# A Nanobody Against the Tryptophan Face of a Fusobacterium Protein

The only tryptophan in this target, a C-GCAxxG-C-C family protein from Fusobacterium sp., sat at one end of the binding site. From there ran a largely helical surface of hydrophobic side chains, bordered by glutamates and lysines. The binder was a 118-residue nanobody. All structures and binding outcomes here came from computation, and none was measured.

Target sequence: MNVKQEVQEVSVKKVIKDAEDLFGGFYCSEAVVSSIRSNFELDIPEEVIKMASGFPVGIGGAKCLCGAVSGGVLALGIFFGRSTPNDPKVKKLMELTKELHDWFKVANGKNSLCCRVLTREFDMIKAEHKEQCTLFTGLVAGKVAEIIIRELNLKNLDN

Starting nanobody: QVQLVESGGGLVQPGGSLRLSCVASGFTSDKYEMNWFRQAPGKEREFVAGVFSRSGSTYYADSVKGRFTVSRDDAKNTVYLQMNSLKPEDTGVYYCKRLESLSLSSLWGQGTQVTVSS

Predicted structure:
């Protein structure tokens, strides 16, 4: 079953800016999901955002797997996931999440998704970490939006 | 078209100084991270220094702390690397890299050569 409300056009730049603005009150994973939910006008319950709340700071502070990427995986799952055992459509979702995973390593320039590696040059409790997470939150939200636009044959308003 | 151009490299004696520039054009965001990396022949690129645009916070690889300083001129869209007390080990091609979310990628410059030899 598809999400209700068929959006035809989405601005990737707006998705990015909204995710960055939401970061602060939300953690990175929540901000990514929330920006995608609002910009694609999804009629889904807020419980989706709650599902993202455990991923921050590398899964509850364990410092490995970037919470922004985890939020991106959840957001892609909204569109391309399965809720029926054995439904083969999960194969496509796994391809898309691998695309996000591999792209993020290149895009961040540090070839890693692990918070320990991404922050090794500065203290994670300092302003540098918050600013890096803001950039990563926007970066991932934008890429997720691009993937969704491509897969659903929607239009990017920025073009 | 987005672009990063490094300049200011050259040949210098040990103990000398150089100031590198990285000029950014075509970018519209004031939210970014800029890094300097360097690469000696036959070696992998290594991190040198970085700056976050919103806080102005700078951070450095241990091998350059106290000798190198990053600064910015936002009016010129330029990030500088002041390199003092240069050592032969600092020899390499220096690259600037810019990360901003609106570009959905890191962008790298073409590099500028720094050679420190007596």
């Amino acid at each position: 079953m598809n999400v209700k409300q068929e959006v035809q056009e989405v601005s990737v730049k707006k998705v990015i800016k909204d995710a960055e603005d939401l970061f602060g009150g939300f953690y990175c994973s929540e901000a990514v999901v929330s920006s995608i939910r609002s910009n694609f006008e999804l009629d889904i319950p807020e419980e989706v955002i709650k599902m993202a709340s455990g991923f921050p700071v590398g899964i509850g502070g364990a410092k490995c797997l970037c919470g922004a990427v985890s939020g991106g995986v959840l957001a892609l799952g909204i569109f391309f996931g399965r809720s029926t055992p054995n439904d083969p459509k999960v194969k496509k979702l796994m391809e898309l999440t691998k695309e996000l995973h591999d792209w993020f390593k290149v895009a961040n320039g540090k070839n890693s998704l692990c918070c320990r590696v991404l922050t090794r040059e500065f203290d994670m409790i300092k302003a540098e970490h918050k600013e890096q997470c803001t950039l990563f939150t926007g970066l991932v939200a934008g890429k997720v939006a691009e993937i969704i636009i491509r897969e659903l044959n929607l239009k990017n308003l920025d073009n | 078209q987005v672009q990063l151009v490094e300049s200011g490299g050259g040949l210098v004696q040990p103990g000398g100084s150089l100031r590198l520039s990285c000029v950014a054009s075509g970018f519209t965001s004031d939210k970014y991270e800029m890094n300097w990396f360097r690469q000696a022949p036959g070696k992998e690129r290594e991190f040198v220094a970085g700056v976050f645009s919103r806080s102005g916070s700078t951070y450095y690889a241990d091998s350059v702390k106290g000798r190198f300083t990053v600064s910015r001129d936002d009016a010129k869209n330029t990030v500088y690397l002041q390199m003092n007390s240069l050592k032969p080990e600092d020899t390499g091609v220096y690259y600037c890299k810019r990360l901003e979310s609106l570009s959905l990628s890191s962008l790298w410059g073409q590099g500028t050569q720094v050679t420190v030899s007596s």

Residues are numbered sequentially along each chain, without an antibody numbering scheme. Each variant was built on the best design so far, the incumbent, and compared with it.

## The Phe122 flank and the Leu139 surface

Were the binder to take on Y59I, the predicted result would be a loss of binding. Tyr59, in CDR2, had rested against the target's Glu121 and Phe122, whereas the isoleucine variant had no reliable pose. A short, branched side chain probably could not replace the ring's reach and flat surface. Tyr59 stayed.

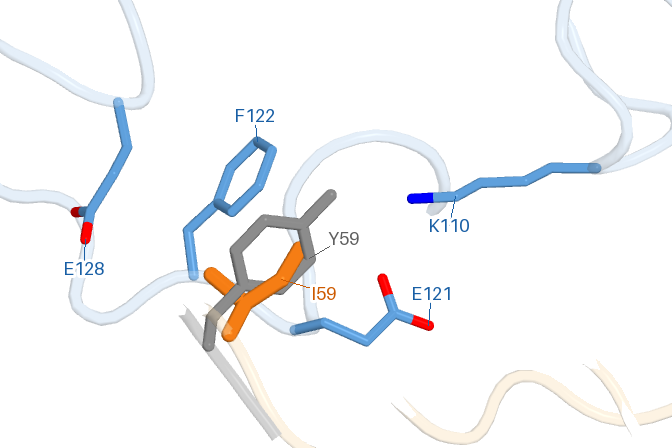
Y59I, with the old side chain in gray, the new one in orange, and target residues including Glu121 and Phe122 in blue. Here and below, any dashes link polar atoms that lie close in one sampled model; the text follows the consensus of the predictions, so the two can differ.

With the incumbent as the baseline, S101F and L104H together sharply lowered predicted affinity. In CDR3, Ser101 had hydrogen-bonded to the target's Glu20 and lain against Gly138 and Leu139. Leu104 had contacted Ile16, Leu139, Gly142 and Glu146, with a backbone hydrogen bond to Trp103. The variant could not be placed with confidence. Crowding by phenylalanine or a poor fit for polar histidine could each have been responsible, and both were dropped.

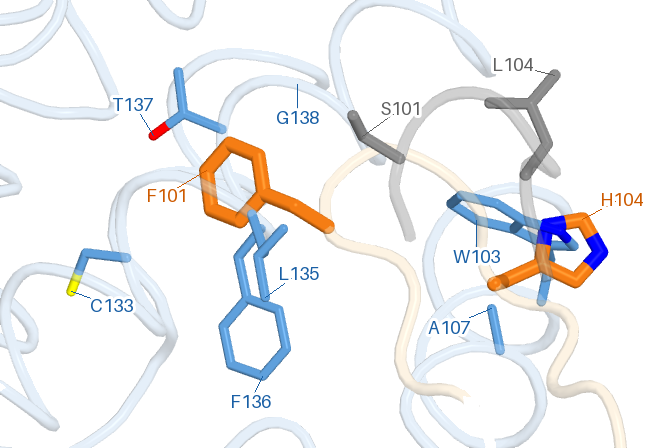
S101F and L104H laid onto the earlier pose, with target residues including Trp103, Leu135 and Gly138.

## Around Glu131 and Glu20

Against the target, the R54K form was predicted to perform better than the incumbent. Arginine and lysine at this CDR2 position both leaned on the target's Glu131 and hydrogen-bonded to it through the backbone. The positive charge was also preserved, so the contacts did not explain the gain. Lys54 was carried forward.

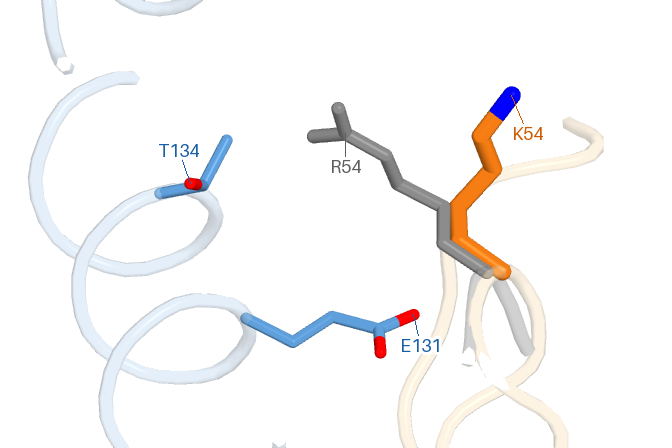
R54K beside the target's Glu131 and Thr134.

Adding K31R and L102R brought a predicted improvement in binding. In CDR1, Lys31 had formed a salt bridge with the target's Glu20. Arg31 bridged to both Glu20 and Glu131 and lay against Thr134 and Leu135, as suits a long side chain with a broad charged tip. Arg102, in CDR3, kept the leucine's contact with Ile16 but lost Lys13.

Nearby, the binder's Ser55 gained packing against Glu131, while Lys54 lost its backbone bond. Arg31 offered the more obvious explanation, but neither mutation was tested alone. Both joined the incumbent.

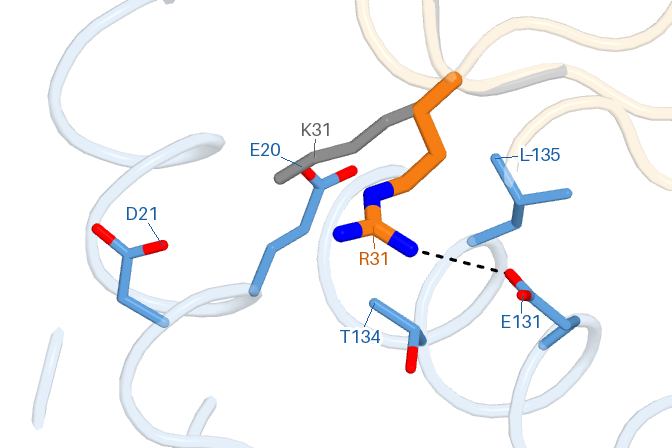
K31R with the target's Glu20, Glu131, Thr134 and Leu135.

## Beside Trp103 and Ala107

Relative to the incumbent, L104P greatly lowered modelled affinity. Leu104 had made its backbone bond to the target's Trp103 and nestled against Leu139, Gly142, Lys143 and Glu146. Proline retained only Leu139, plausibly because its ring shortened the side chain's reach and constrained the loop. The binder's framework picked up contacts with Gly109 and Lys110, but its Glu33 lost a salt bridge to Lys110, and Ser57 and Tyr59 lost contacts with Glu128. Leucine stayed.

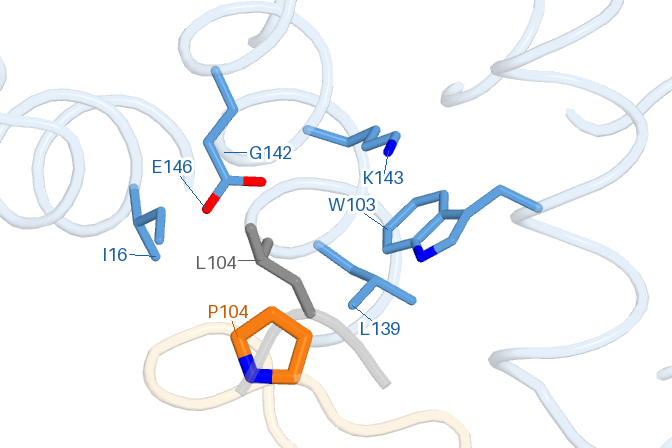
L104P among the target's Trp103, Leu139, Gly142, Lys143 and Glu146.

The S106P form was predicted to perform worse than the incumbent. Ser106, in CDR3, had paired backbone to backbone with the target's Ala107 and also hydrogen-bonded to the main chain of Ala107 and Gly109. Proline, with neither an amide hydrogen nor a hydroxyl, merely rested on Ala107. The Glu33 salt bridge and Ser57's bond to Glu128 disappeared too. New packing elsewhere apparently did not compensate, and serine was kept.

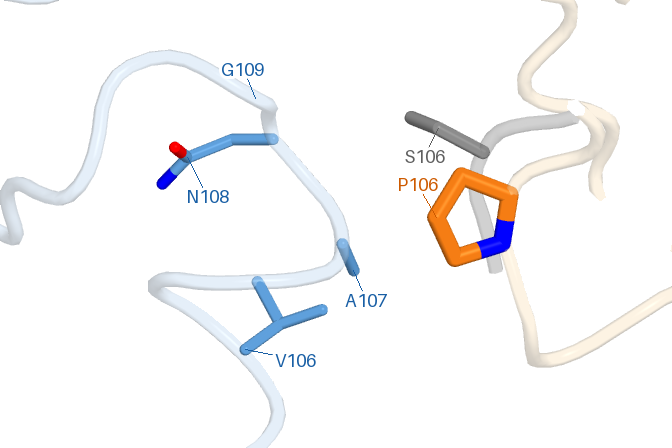
S106P next to the target's Ala107, Asn108 and Gly109.

Were the binder to take on F52N and L104A, the expected result would be a large loss of binding. Phe52, in CDR2, had sat among the target's Phe122, Glu128, Glu131, Gln132 and Leu135, while Leu104 covered the surface by Gly142. No dependable pose emerged. Both mutations removed hydrophobic bulk, a likely cause, though their shares could not be separated. Neither was kept.

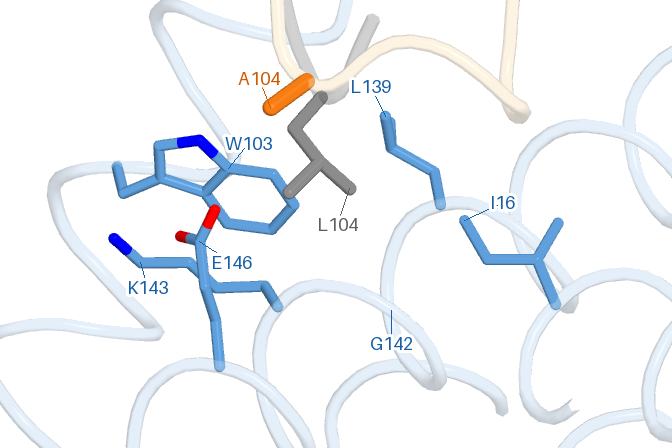
L104A laid onto the earlier pose, near the target's Trp103, Leu139 and Gly142.

## The acidic rim and Gly138

Measured against the incumbent in the model, R31S with K54R lowered predicted affinity. Ser31 gave up the salt bridges to the target's Glu20 and Glu131 and only grazed Leu135. Arg54 recovered the backbone bond to Glu131, while Ser55 lost its packing there and Ser57 its bond to Glu128. Removing the charge between the glutamates was a plausible cause, but arginine at 54 had already done worse than lysine. The incumbent stood.

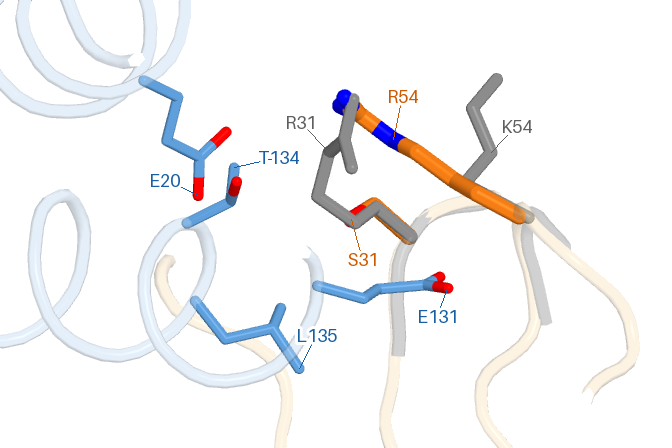
R31S and K54R with the target's Glu20, Glu131, Thr134 and Leu135.

Against the target, the S101N form was predicted to fare worse than the incumbent. Asparagine preserved the hydrogen bond to the target's Glu20 but lost serine's close fit against Gly138 and Leu139. Despite some new contacts elsewhere, Glu33 lost its salt bridge and Phe52 its contact with Leu135. Bonding to Glu20 was apparently not enough, suggesting that size mattered too. Ser101 remained.

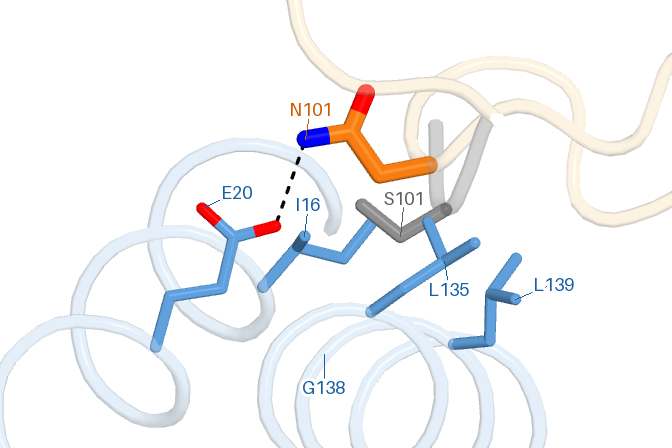
S101N near the target's Glu20, Gly138 and Leu139.

Introducing S55I and S101Y produced a steep predicted loss of binding. Ser55 had lain against the target's Glu131 in CDR2, bonding to it through the backbone, and Ser101 had fitted against Gly138. The variant had no trustworthy pose. Each mutation put a bulkier residue at a close contact, so either might have pushed the partners apart. Both were discarded.

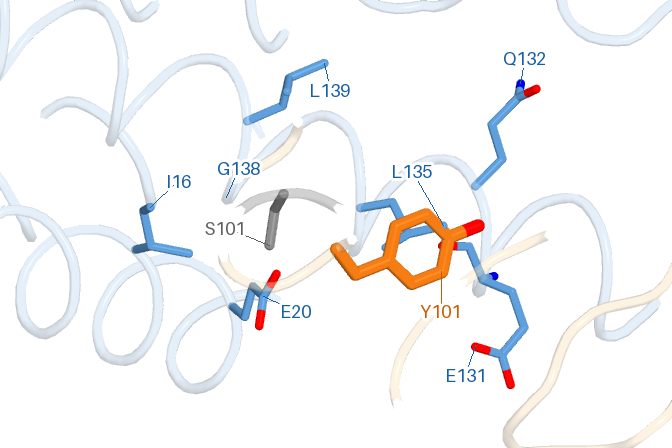
S101Y laid onto the earlier pose, with the target's Glu20, Leu135, Gly138 and Leu139.

With the incumbent as the baseline, F52R and S55F drastically lowered computed affinity. The binder could no longer be positioned reliably. Although glutamates lay nearby, arginine was probably a poor substitute for a ring that contacted the target's Phe122 and Leu135. Phenylalanine at 55 may also have crowded Glu131. The pair left the cause unresolved and was not retained.

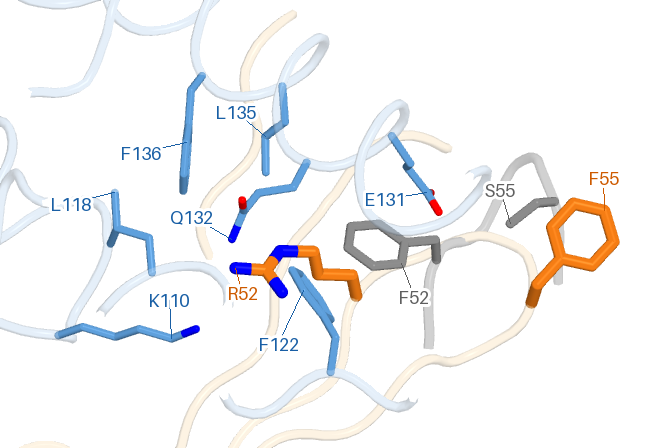
F52R and S55F with target residues including Phe122, Glu131, Gln132 and Leu135.

## Along the CDR3 loop

The S105R form was predicted to perform on a par with the incumbent. Serine and arginine alike only brushed the target's Ala107 and Leu139, which suggested room for a long side chain but little for it to do. The Glu33 salt bridge to Lys110 vanished without evident cost, so its loss alone probably did not explain earlier declines. Ser105 stayed.

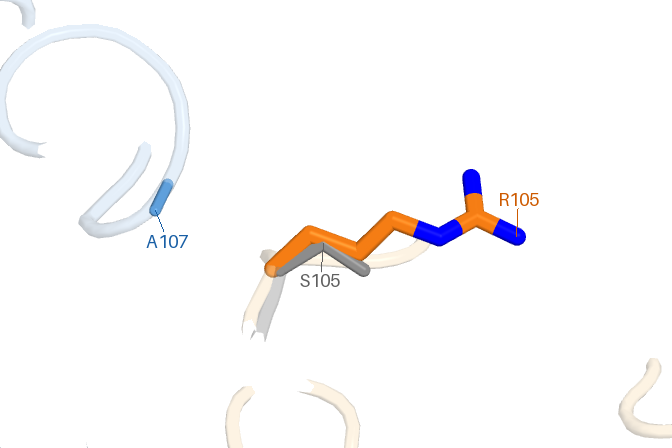
S105R beside the target's Ala107.

Were the binder to take on S101I, the modelled result would be a severe loss of binding. No credible pose remained. Isoleucine could not reproduce serine's hydrogen bond to the target's Glu20, and it brought branched bulk toward Gly138. Together with the asparagine result, this pointed to a tight space suited to a small polar residue. Serine was kept.

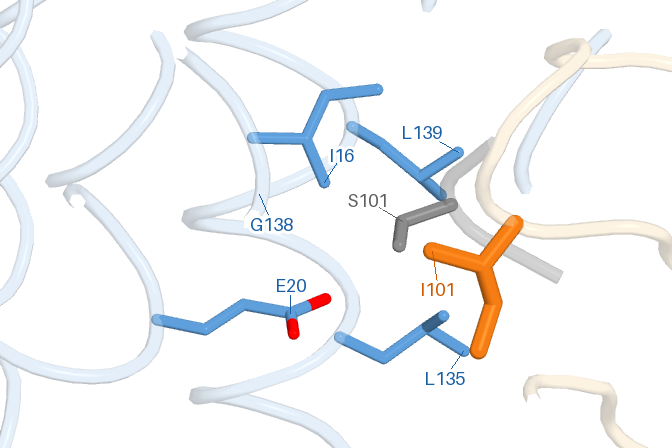
S101I with the target's Ile16, Glu20, Gly138 and Leu139.

Compared with the incumbent, S103L raised predicted affinity. Neither serine nor leucine at the binder's position 103 held a steady contact with the target. Elsewhere, Tyr59 gained a hydrogen bond to the target's Lys110, and the binder's Leu99 reached Leu135. An indirect effect on the loop's shape was possible, but no direct contact accounted for the gain. Leu103 entered the incumbent.

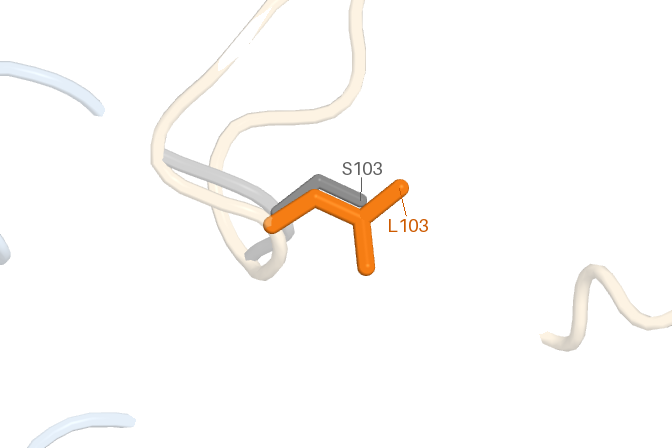
S103L, with no target residue close enough to be drawn.

Against the target, the L104I form was predicted to perform far worse than the incumbent. Isoleucine kept leucine's backbone bond to the target's Trp103 and its contacts with Gly142, Lys143 and Glu146, and even added packing against Ile16 and Trp103. The Glu33 salt bridge was lost, but the contacts did not explain so large a drop. Branching next to the backbone may have strained the loop. Leu104 stayed.

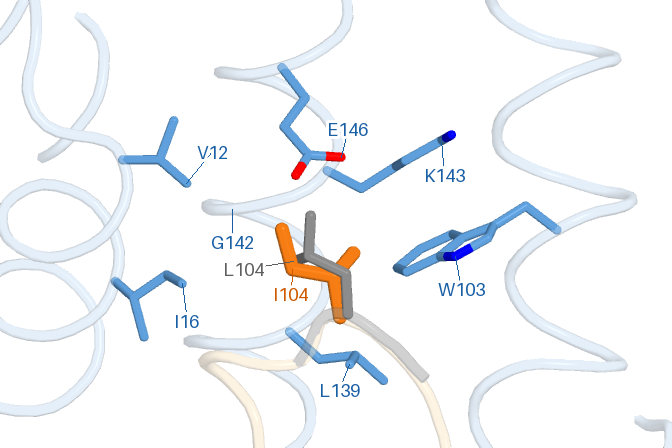
L104I among target residues including Ile16, Trp103, Gly142, Lys143 and Glu146.

## The whole interface

The best design carried K31R, R54K, L102R and S103L. It was predicted to bind far better than the starting nanobody, with a confidently modelled interface.

Final nanobody: QVQLVESGGGLVQPGGSLRLSCVASGFTSDRYEMNWFRQAPGKEREFVAGVFSKSGSTYYADSVKGRFTVSRDDAKNTVYLQMNSLKPEDTGVYYCKRLESRLLSSLWGQGTQVTVSS

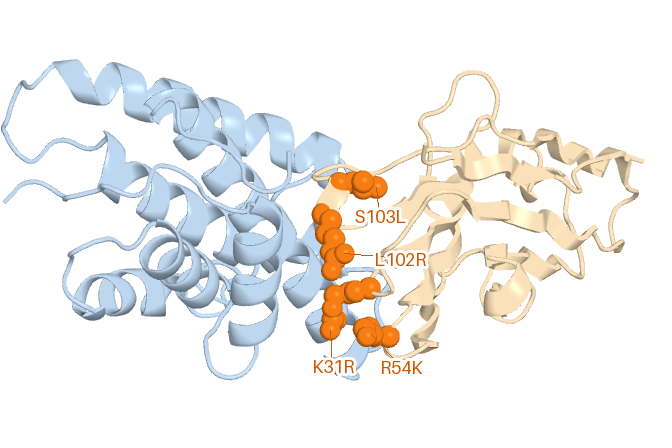
The final complex, with the target in pale blue, the binder in pale orange, and side chains that differ from the start as orange spheres.

The predictions favored a small polar serine at binder position 101, between the target's Glu20 and Gly138, and specifically leucine at 104, beside Trp103 and Gly142. They also favored Ser106 for bonding to the Ala107 backbone and Tyr59 for covering Glu121 and Phe122. Phe52 against Phe122 and Leu135, a compact Ser55 at Glu131, and Arg31 between Glu20 and Glu131 looked valuable too, though these were only changed in pairs. Lys54 and Leu103 were preferred for less visible reasons, while position 105 tolerated arginine.

The changes to avoid, on these predictions, were a larger residue at 101, proline at 104 or 106, and isoleucine at 59 or 104. This target appeared to favor closely matched side-chain shapes along its helices, with positive charge at the acidic rim.